The target was a DUF1311 domain-containing protein from Azospirillum.

Target sequence: MTTRTRTVRWMAGTALLSVTLCATVGTGQAADGPGLAQRVLAQPAEPRPKDCDANMLSLKICAAAEFRQADKALNTAYQAARKEMPDDKARALLLDAQRAWLKYRDAMCEWEGDGLYRDGSMSGLVILNCLTRVTTEQAKALDNAIKP

Starting minibinder, 64 residues: DGGDEDEEVRRFAKAFAATEGTPPEADADLPEEERRLRRQARRVRRTQPENVLRFLAREAAKLQ

The two are predicted to dock like this:
């Protein structure tokens, strides 16, 4: 009986400490802090501009809004898939797959934007459009996987 | 100060317009920095949604 342990077990969300580690600009520690998509989702939603195409800022505001919609759709699809799982083992496999996919989303979109457009004005916009695209595709894949 | 970002967008839009209807080989004699920008502009034309392409075309038209 060694409850002197990790007696802060009520902090089982300690695995989420990596979420509380803010990525610092210019470090290799972005993978340890909140990932790319979580950093985008943490930004306050801006009011929708009248014309999404008016300027780079408006393009980014509207692209971020599309990503928030796609992320919501993914979460809905994930919860529906989880509900359809027959037991705890199947739910654990789905969770593991989702966690791996979330890391893939961040890496793919960072490469597509920052890797291919570094030092350029287009990187942020490309990242947001990538996040929307891959998230929409995954939500669709989860929905298709559990179709009767 | 939006000067730097606005200038970068204008330079990109200029490259985007300059690459329309041309093959990548047309860029061969350009300085390396311009070749990189044109490569990126050609990729945007292939991969990005139409609203991005419309925006860049409008920005390029302002440079007339």
């Amino acid at each position: 009986m060694t409850t002197r342990t990790r007696t802060v077990r009520w902090m089982a969300g300690t695995a989420l400490l990596s979420v509380t580690l803010c990525a610092t600009v210019g470090t290799g520690q972005a993978a340890d802090g909140p990932g790319l998509a979580q950093r985008v989702l943490a930004q306050p939603a801006e009011p929708r501009p009248k014309d999404c195409d008016a300027n780079m800022l408006s393009l980014k505001i509207c692209a971020a809004a599309e990503f928030r919609q796609a992320d919501k759709a993914l979460n809905t699809a994930y919860q529906a898939a989880r509900k359809e799982m027959p037991d705890d083992k199947a739910r654990a496999l789905l969770l593991d797959a989702q966690r791996a996919w979330l890391k893939y989303r961040d890496a793919m979109c960072e490469w597509e934007g920052d890797g291919l457009y570094r030092d350029g004005s287009m990187s942020g916009l490309v990242i947001l459009n990538c996040l929307t695209r891959v998230t929409t595709e995954q939500a669709k894949a989860l929905d298709n996987a559990i179709k009767p | 100060d939006g000067g730097d970002e606005d200038e970068e967008v204008r330079r990109f839009a200029k490259a985007f317009a300059a690459t329309e209807g041309t093959p990548p080989e047309a860029d061969a004699d350009l300085p390396e920095e311009e070749r990189r920008l044109r490569r990126q502009a050609r990729r945007v034309r292939r991969t990005q949604p139409e609203n991005v392409l419309r925006f860049l075309a409008r920005e390029a038209a302002k440079l007339q």

The site joined two stretches of the target. One ran from the C52–N55 loop to the helical residues M56 and L59. The other spanned E112 to N129, with the Y117–D119 loop between helices that presented L116, M122 and L125. Binder helix 3 lay against target L116 and Y117, helix 1 reached target M122, and helix 4 bridged both stretches.

All structures and binding changes described here were computed, not measured in the lab. Each candidate was made from the running best and compared with it; all mutations were in the binder.

## Candidate 1: R43Q/F55I

R43, in helix 3, rested on target L116 and Y117, while F55, in helix 4, covered target D53 through M56 and L59. With R43Q/F55I, predicted binding was much weaker. Q43 kept only target Y117, and I55 lost target A54. The smaller side chains probably covered the site less well, though their effects could not be separated.

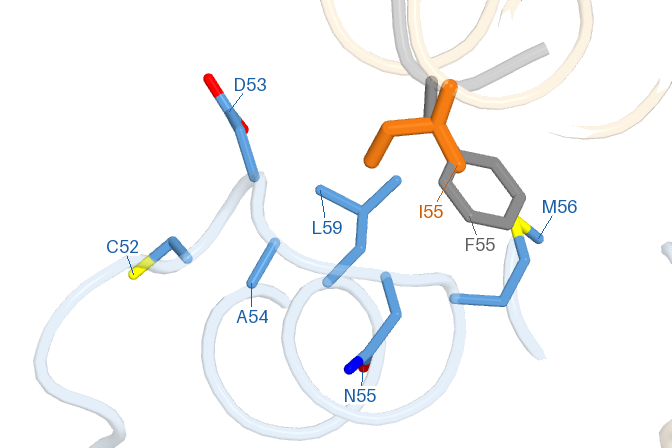
F55I beside target C52–M56 and L59, with the old side chain in gray, the new one in orange and target residues in blue. Here and below, any dashes link polar atoms that lie close in one sampled model; some don't hold up in repeat predictions, and the text doesn't count them.

## Candidate 2: R54P/F55D

These mutations replaced R54, which formed a salt bridge with target D53, and the neighboring F55 ring. Predicted affinity fell sharply, and the binder could not be placed reliably. Proline may have disrupted helix 4, and aspartate would plausibly be unwelcome between acidic D53 and nonpolar L59 on the target.

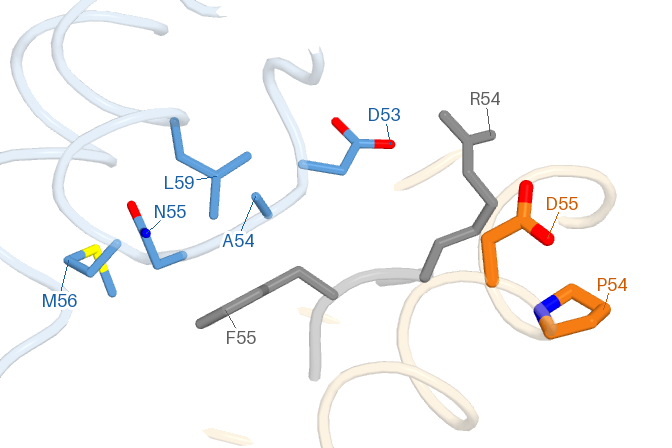
R54P/F55D overlaid on the earlier design's pose, with target D53–M56 and L59.

## Candidate 3: Q48V/N51H

The loop residue Q48 hydrogen-bonded to target N129, and N51, in helix 4, grazed target D53 and L59. Replacing both was expected to hurt. H51 remained peripheral, and V48 only brushed target V126 and N129. Valine's side chain cannot hydrogen-bond, a possible cause, although binder V44 also lost target M122 and the R54 salt bridge disappeared.

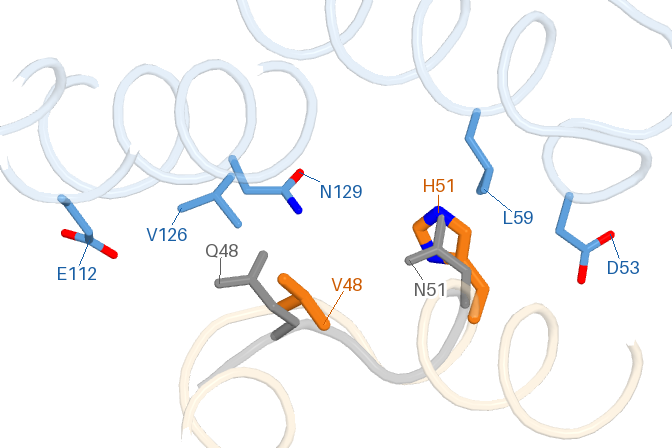
Q48V/N51H with target D53, L59, E112, V126 and N129.

## Candidate 4: R43K/F55S

Lysine replaced R43 over target L116 and Y117, and serine replaced F55 against the target's D53–M56 stretch. The pair was predicted to destabilize the complex greatly. K43 kept both partners, whereas S55 bonded to the backbone of target D53 but gave up target A54, N55 and M56. Binder Q40 also lost its hydrogen bond. A new polar contact apparently could not repay these losses.

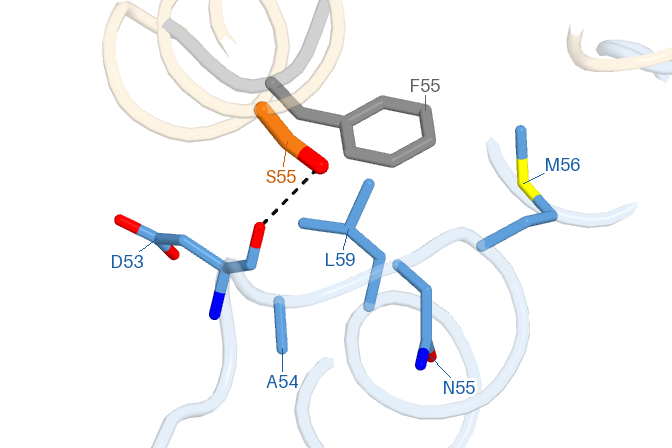
F55S next to target D53–M56 and L59.

## Candidate 5: E8N/R54K

E8, in helix 1, skimmed target D119–S121, and R54 paired with target D53. After E8N/R54K, predicted binding was essentially unchanged, and the starting design remained the running best. N8 lightly touched target S121, and K54 had no stable partner, suggesting that the R54 salt bridge contributed little.

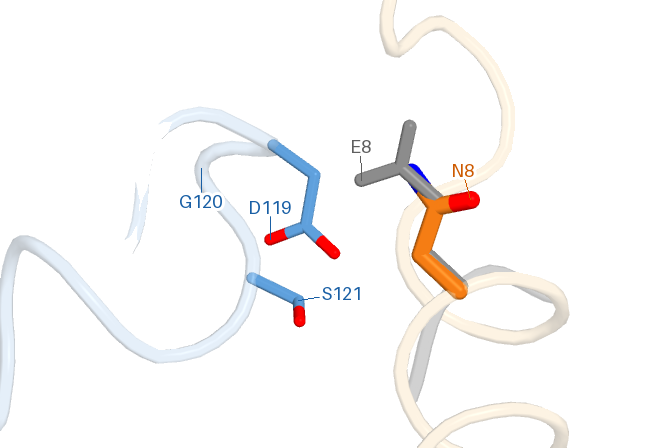
E8N near target D119, G120 and S121.

## Candidate 6: E8Q/F55N

Amides replaced E8, at the fringe of target D119–S121, and F55, on the patch around target M56. Predicted affinity was lower. Q8 hardly reached target S121. The new asparagine bonded to the backbone of target D53 and retained target N55 and L59, but not A54 or M56, again pointing to the value of the ring's broad surface.

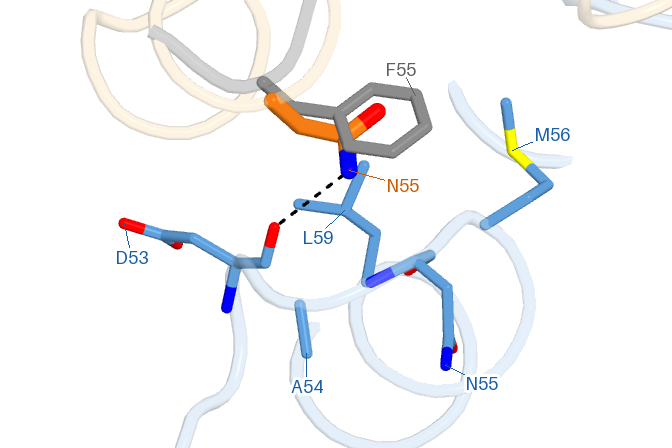
Binder mutation F55N with target D53–M56 and L59.

## Candidate 7: Q40L/P49Q

Q40, in helix 3, hydrogen-bonded to the backbone of target L116 and leaned on target Y117; the loop residue P49 sat against target N129. Q40L/P49Q was expected to hurt badly, and no dependable binding geometry emerged. Removing the polar group at 40, loosening the loop by removing proline, or both may have been responsible.

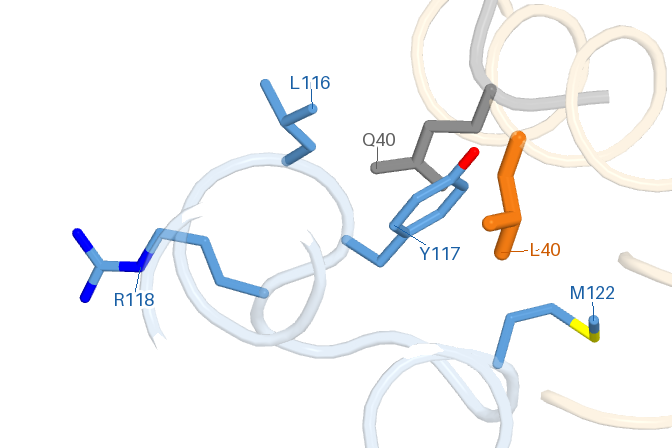
Q40L superimposed on the earlier design's pose, with target L116–R118 and M122.

## Candidate 8: E8R/L56R

Arginines replaced E8, near target D119–S121, and L56, which contacted target M122 from helix 4. Predicted binding was far weaker, and the binder's placement became uncertain. Burying a charge against methionine was a plausible cause, but a cost from R8 could not be excluded.

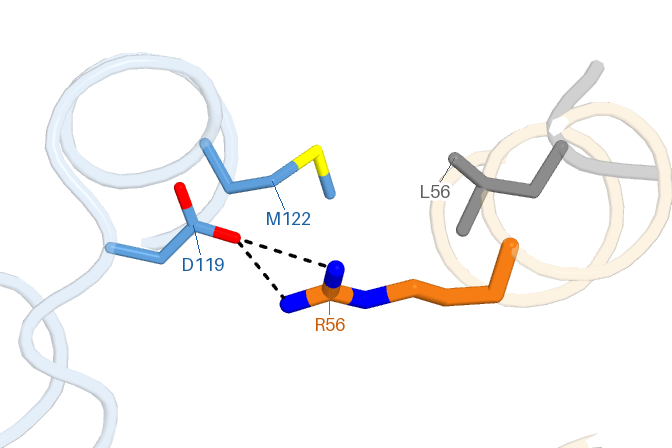
L56R with target D119 and M122.

## Candidate 9: E8F/E20P

E8 made only glancing contact with target D119–S121, and the loop residue E20 had no lasting target contact. E8F/E20P was predicted to stabilize the complex and became the running best. F8 settled against target D119, S121 and M122, while binder E5 traded its salt bridge with target K60 for contact with target M56. P20 stayed off the interface, so the ring filling underused space was the likelier explanation, though proline may have stiffened its loop.

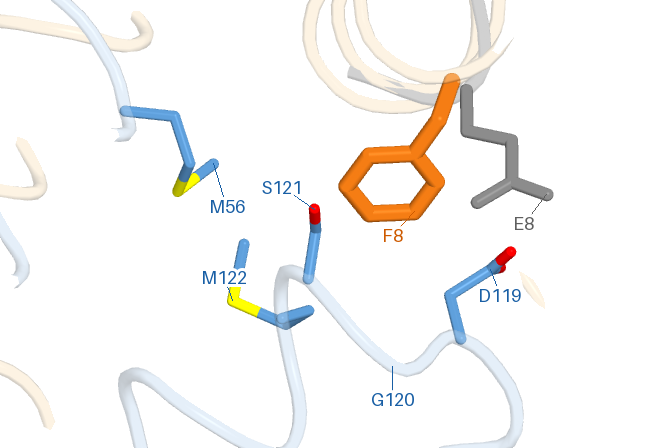
E8F among target M56 and D119–M122.

## Candidate 10: F8Y/F55D

In the new running best, F8 lay on target D119, S121 and M122, and F55 on target A54–M56 and L59. F8Y/F55D gave much lower predicted affinity, with no trustworthy arrangement of the two chains. Because candidate 2 shared F55D and fared similarly, the aspartate was the main suspect; the tyrosine could not be judged separately.

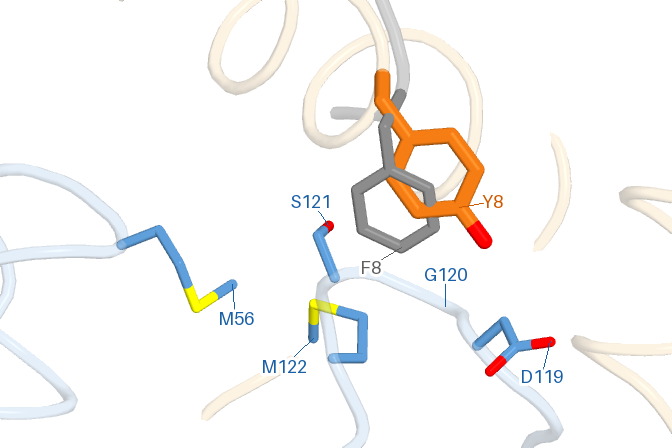
F8Y with target M56 and D119–M122.

## Candidate 11: E5R/F8L

Both mutations fell in helix 1, where E5 touched target M56 and F8 spanned target D119, S121 and M122. Predicted binding weakened. R5 found no consistent partner, and L8 merely grazed target S121, although binder L56 regained target M122. Leucine seemed to lack the ring's reach, implying that hydrophobicity alone was insufficient at position 8.

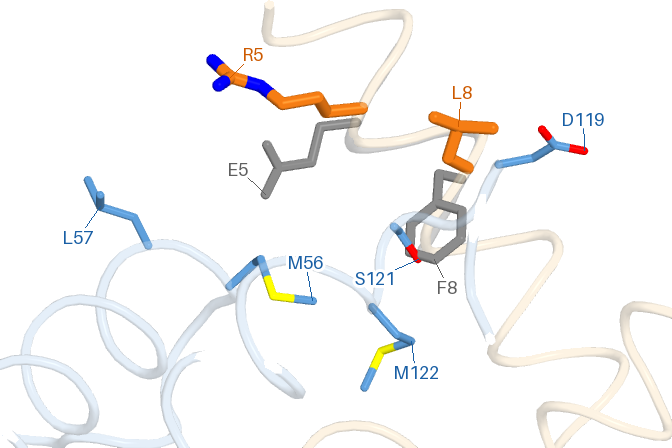
E5R/F8L beside target M56, L57, D119, S121 and M122.

## Candidate 12: E5L/F12Y

E5 and F12, both in helix 1, contacted target M56 and M122, respectively. E5L/F12Y was predicted to destabilize the complex. Both new side chains kept those partners, and binder Q40 gained hydrogen bonds to target R118 and D119, so the contacts did not explain the result.

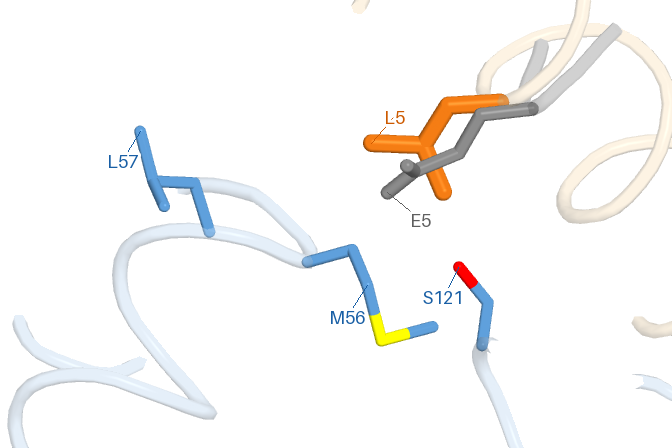
E5L near target M56, L57 and S121.

## Candidate 13: N51M/R54Y

N51 bordered target D53 and L59, and R54 formed its salt bridge with target D53. With methionine and tyrosine in their places, predicted affinity dropped steeply and the binding mode was unresolved. Losing that bridge had been tolerated in candidate 5, so the bulky, less polar replacements may themselves have fitted poorly.

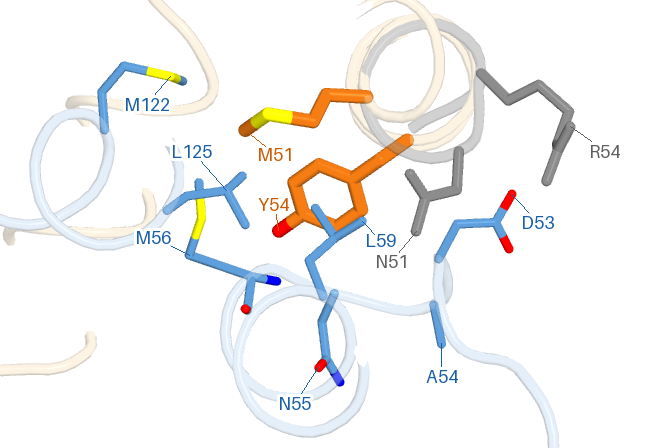
N51M/R54Y laid onto the earlier design's pose, with target D53–M56, L59, M122 and L125.

## Candidate 14: Q40W/R43I

In the running best, Q40 and R43 both lay against target Y117, and R43 also contacted target L116 and bonded to its backbone. Q40W/R43I made predicted binding much weaker. W40 reached target L116, Y117 and V126, but I43 lost the hydrogen bond, and both it and binder V44 lost target Y117. The tryptophan may have displaced more useful contacts than it supplied.

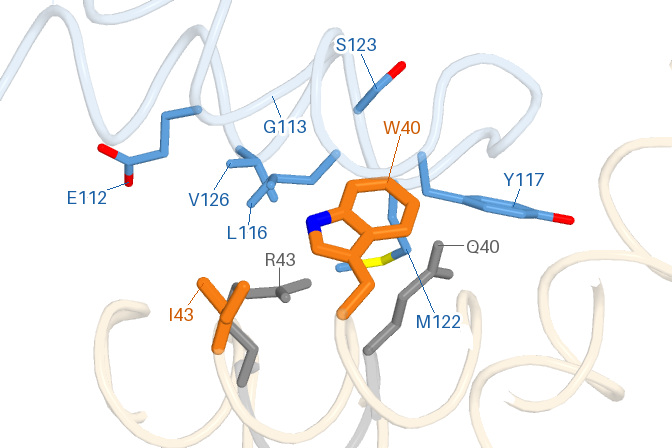
Q40W/R43I with target residues including L116, Y117, M122 and V126.

## Candidate 15: F8Y/Q40E

F8 rested on target D119, S121 and M122, and Q40 on target Y117. F8Y/Q40E was expected to help, and it became the running best. Y8 kept the ring's contacts, added target G120 and hydrogen-bonded to the backbone of target M122. E40 retained target Y117 and bonded to the backbone of target R118. Either new bond could have contributed, and the result reinforced the suspicion that F55D had caused the loss in candidate 10.

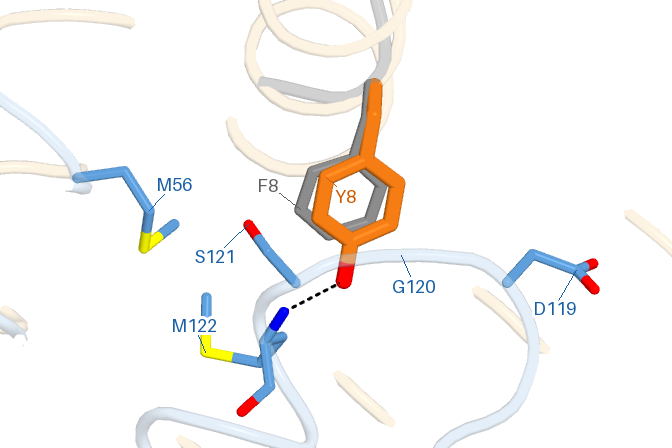
F8Y alongside target M56 and D119–M122.

## Candidate 16: V9I/L56F

V9, in helix 1, scarcely reached target M56, while L56 touched target M122. Predicted affinity was higher with V9I/L56F, and both were kept. I9 now packed against target M56, and F56 maintained contact with target M122. Larger nonpolar side chains probably fitted the two methionines more closely. Other contacts shifted too: binder E33 gained a salt bridge with target R118, while binder R36 lost one with target D119.

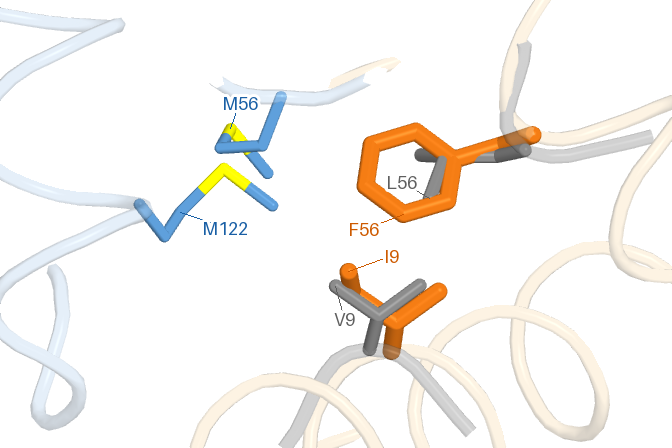
V9I/L56F with target M56 and M122.

## The final design and what the predictions favored

Candidate 16 was the best design overall. It carried E8Y/V9I/E20P/Q40E/L56F, and its predicted binding was far stronger than that of the starting design, with a confidently modelled interface.

Final sequence: DGGDEDEYIRRFAKAFAATPGTPPEADADLPEEERRLRREARRVRRTQPENVLRFFAREAAKLQ

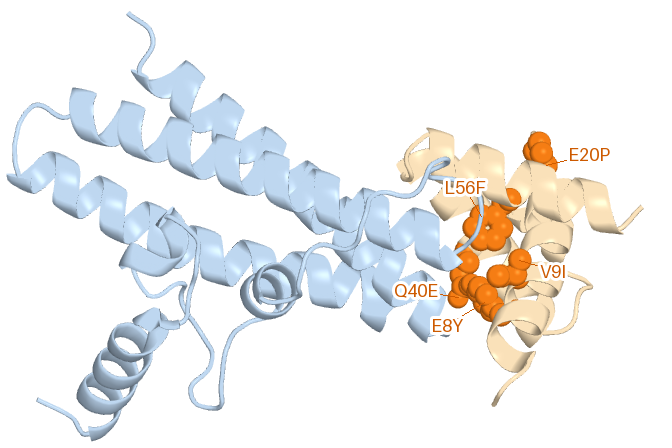
The whole final complex, with the target in pale blue, the binder in pale orange and side chains that differ from the start as orange spheres.

Because mutations came in pairs, preferences at single positions remained inferences. The predictions favored nonpolar coverage of the target's two methionines: binder Y8, F12, V44 and F56 around target M122, and binder I9 against target M56. Position 8 did best with an aromatic ring. Binder F55 appeared central to covering target D53–N55 and L59, since every candidate that replaced it had lower predicted affinity.

Around this core, the predictions favored polar side chains that could hydrogen-bond: binder E40 and R43 lay on target Y117 while bonding to the neighboring backbone, and binder Q48 bonded to target N129. Salt bridges to target K60 and from binder R54 seemed dispensable. The predictions argued against small or charged residues at binder position 55, arginine at 56, proline or tyrosine at 54, and hydrophobic replacements at 40, 43 and 48.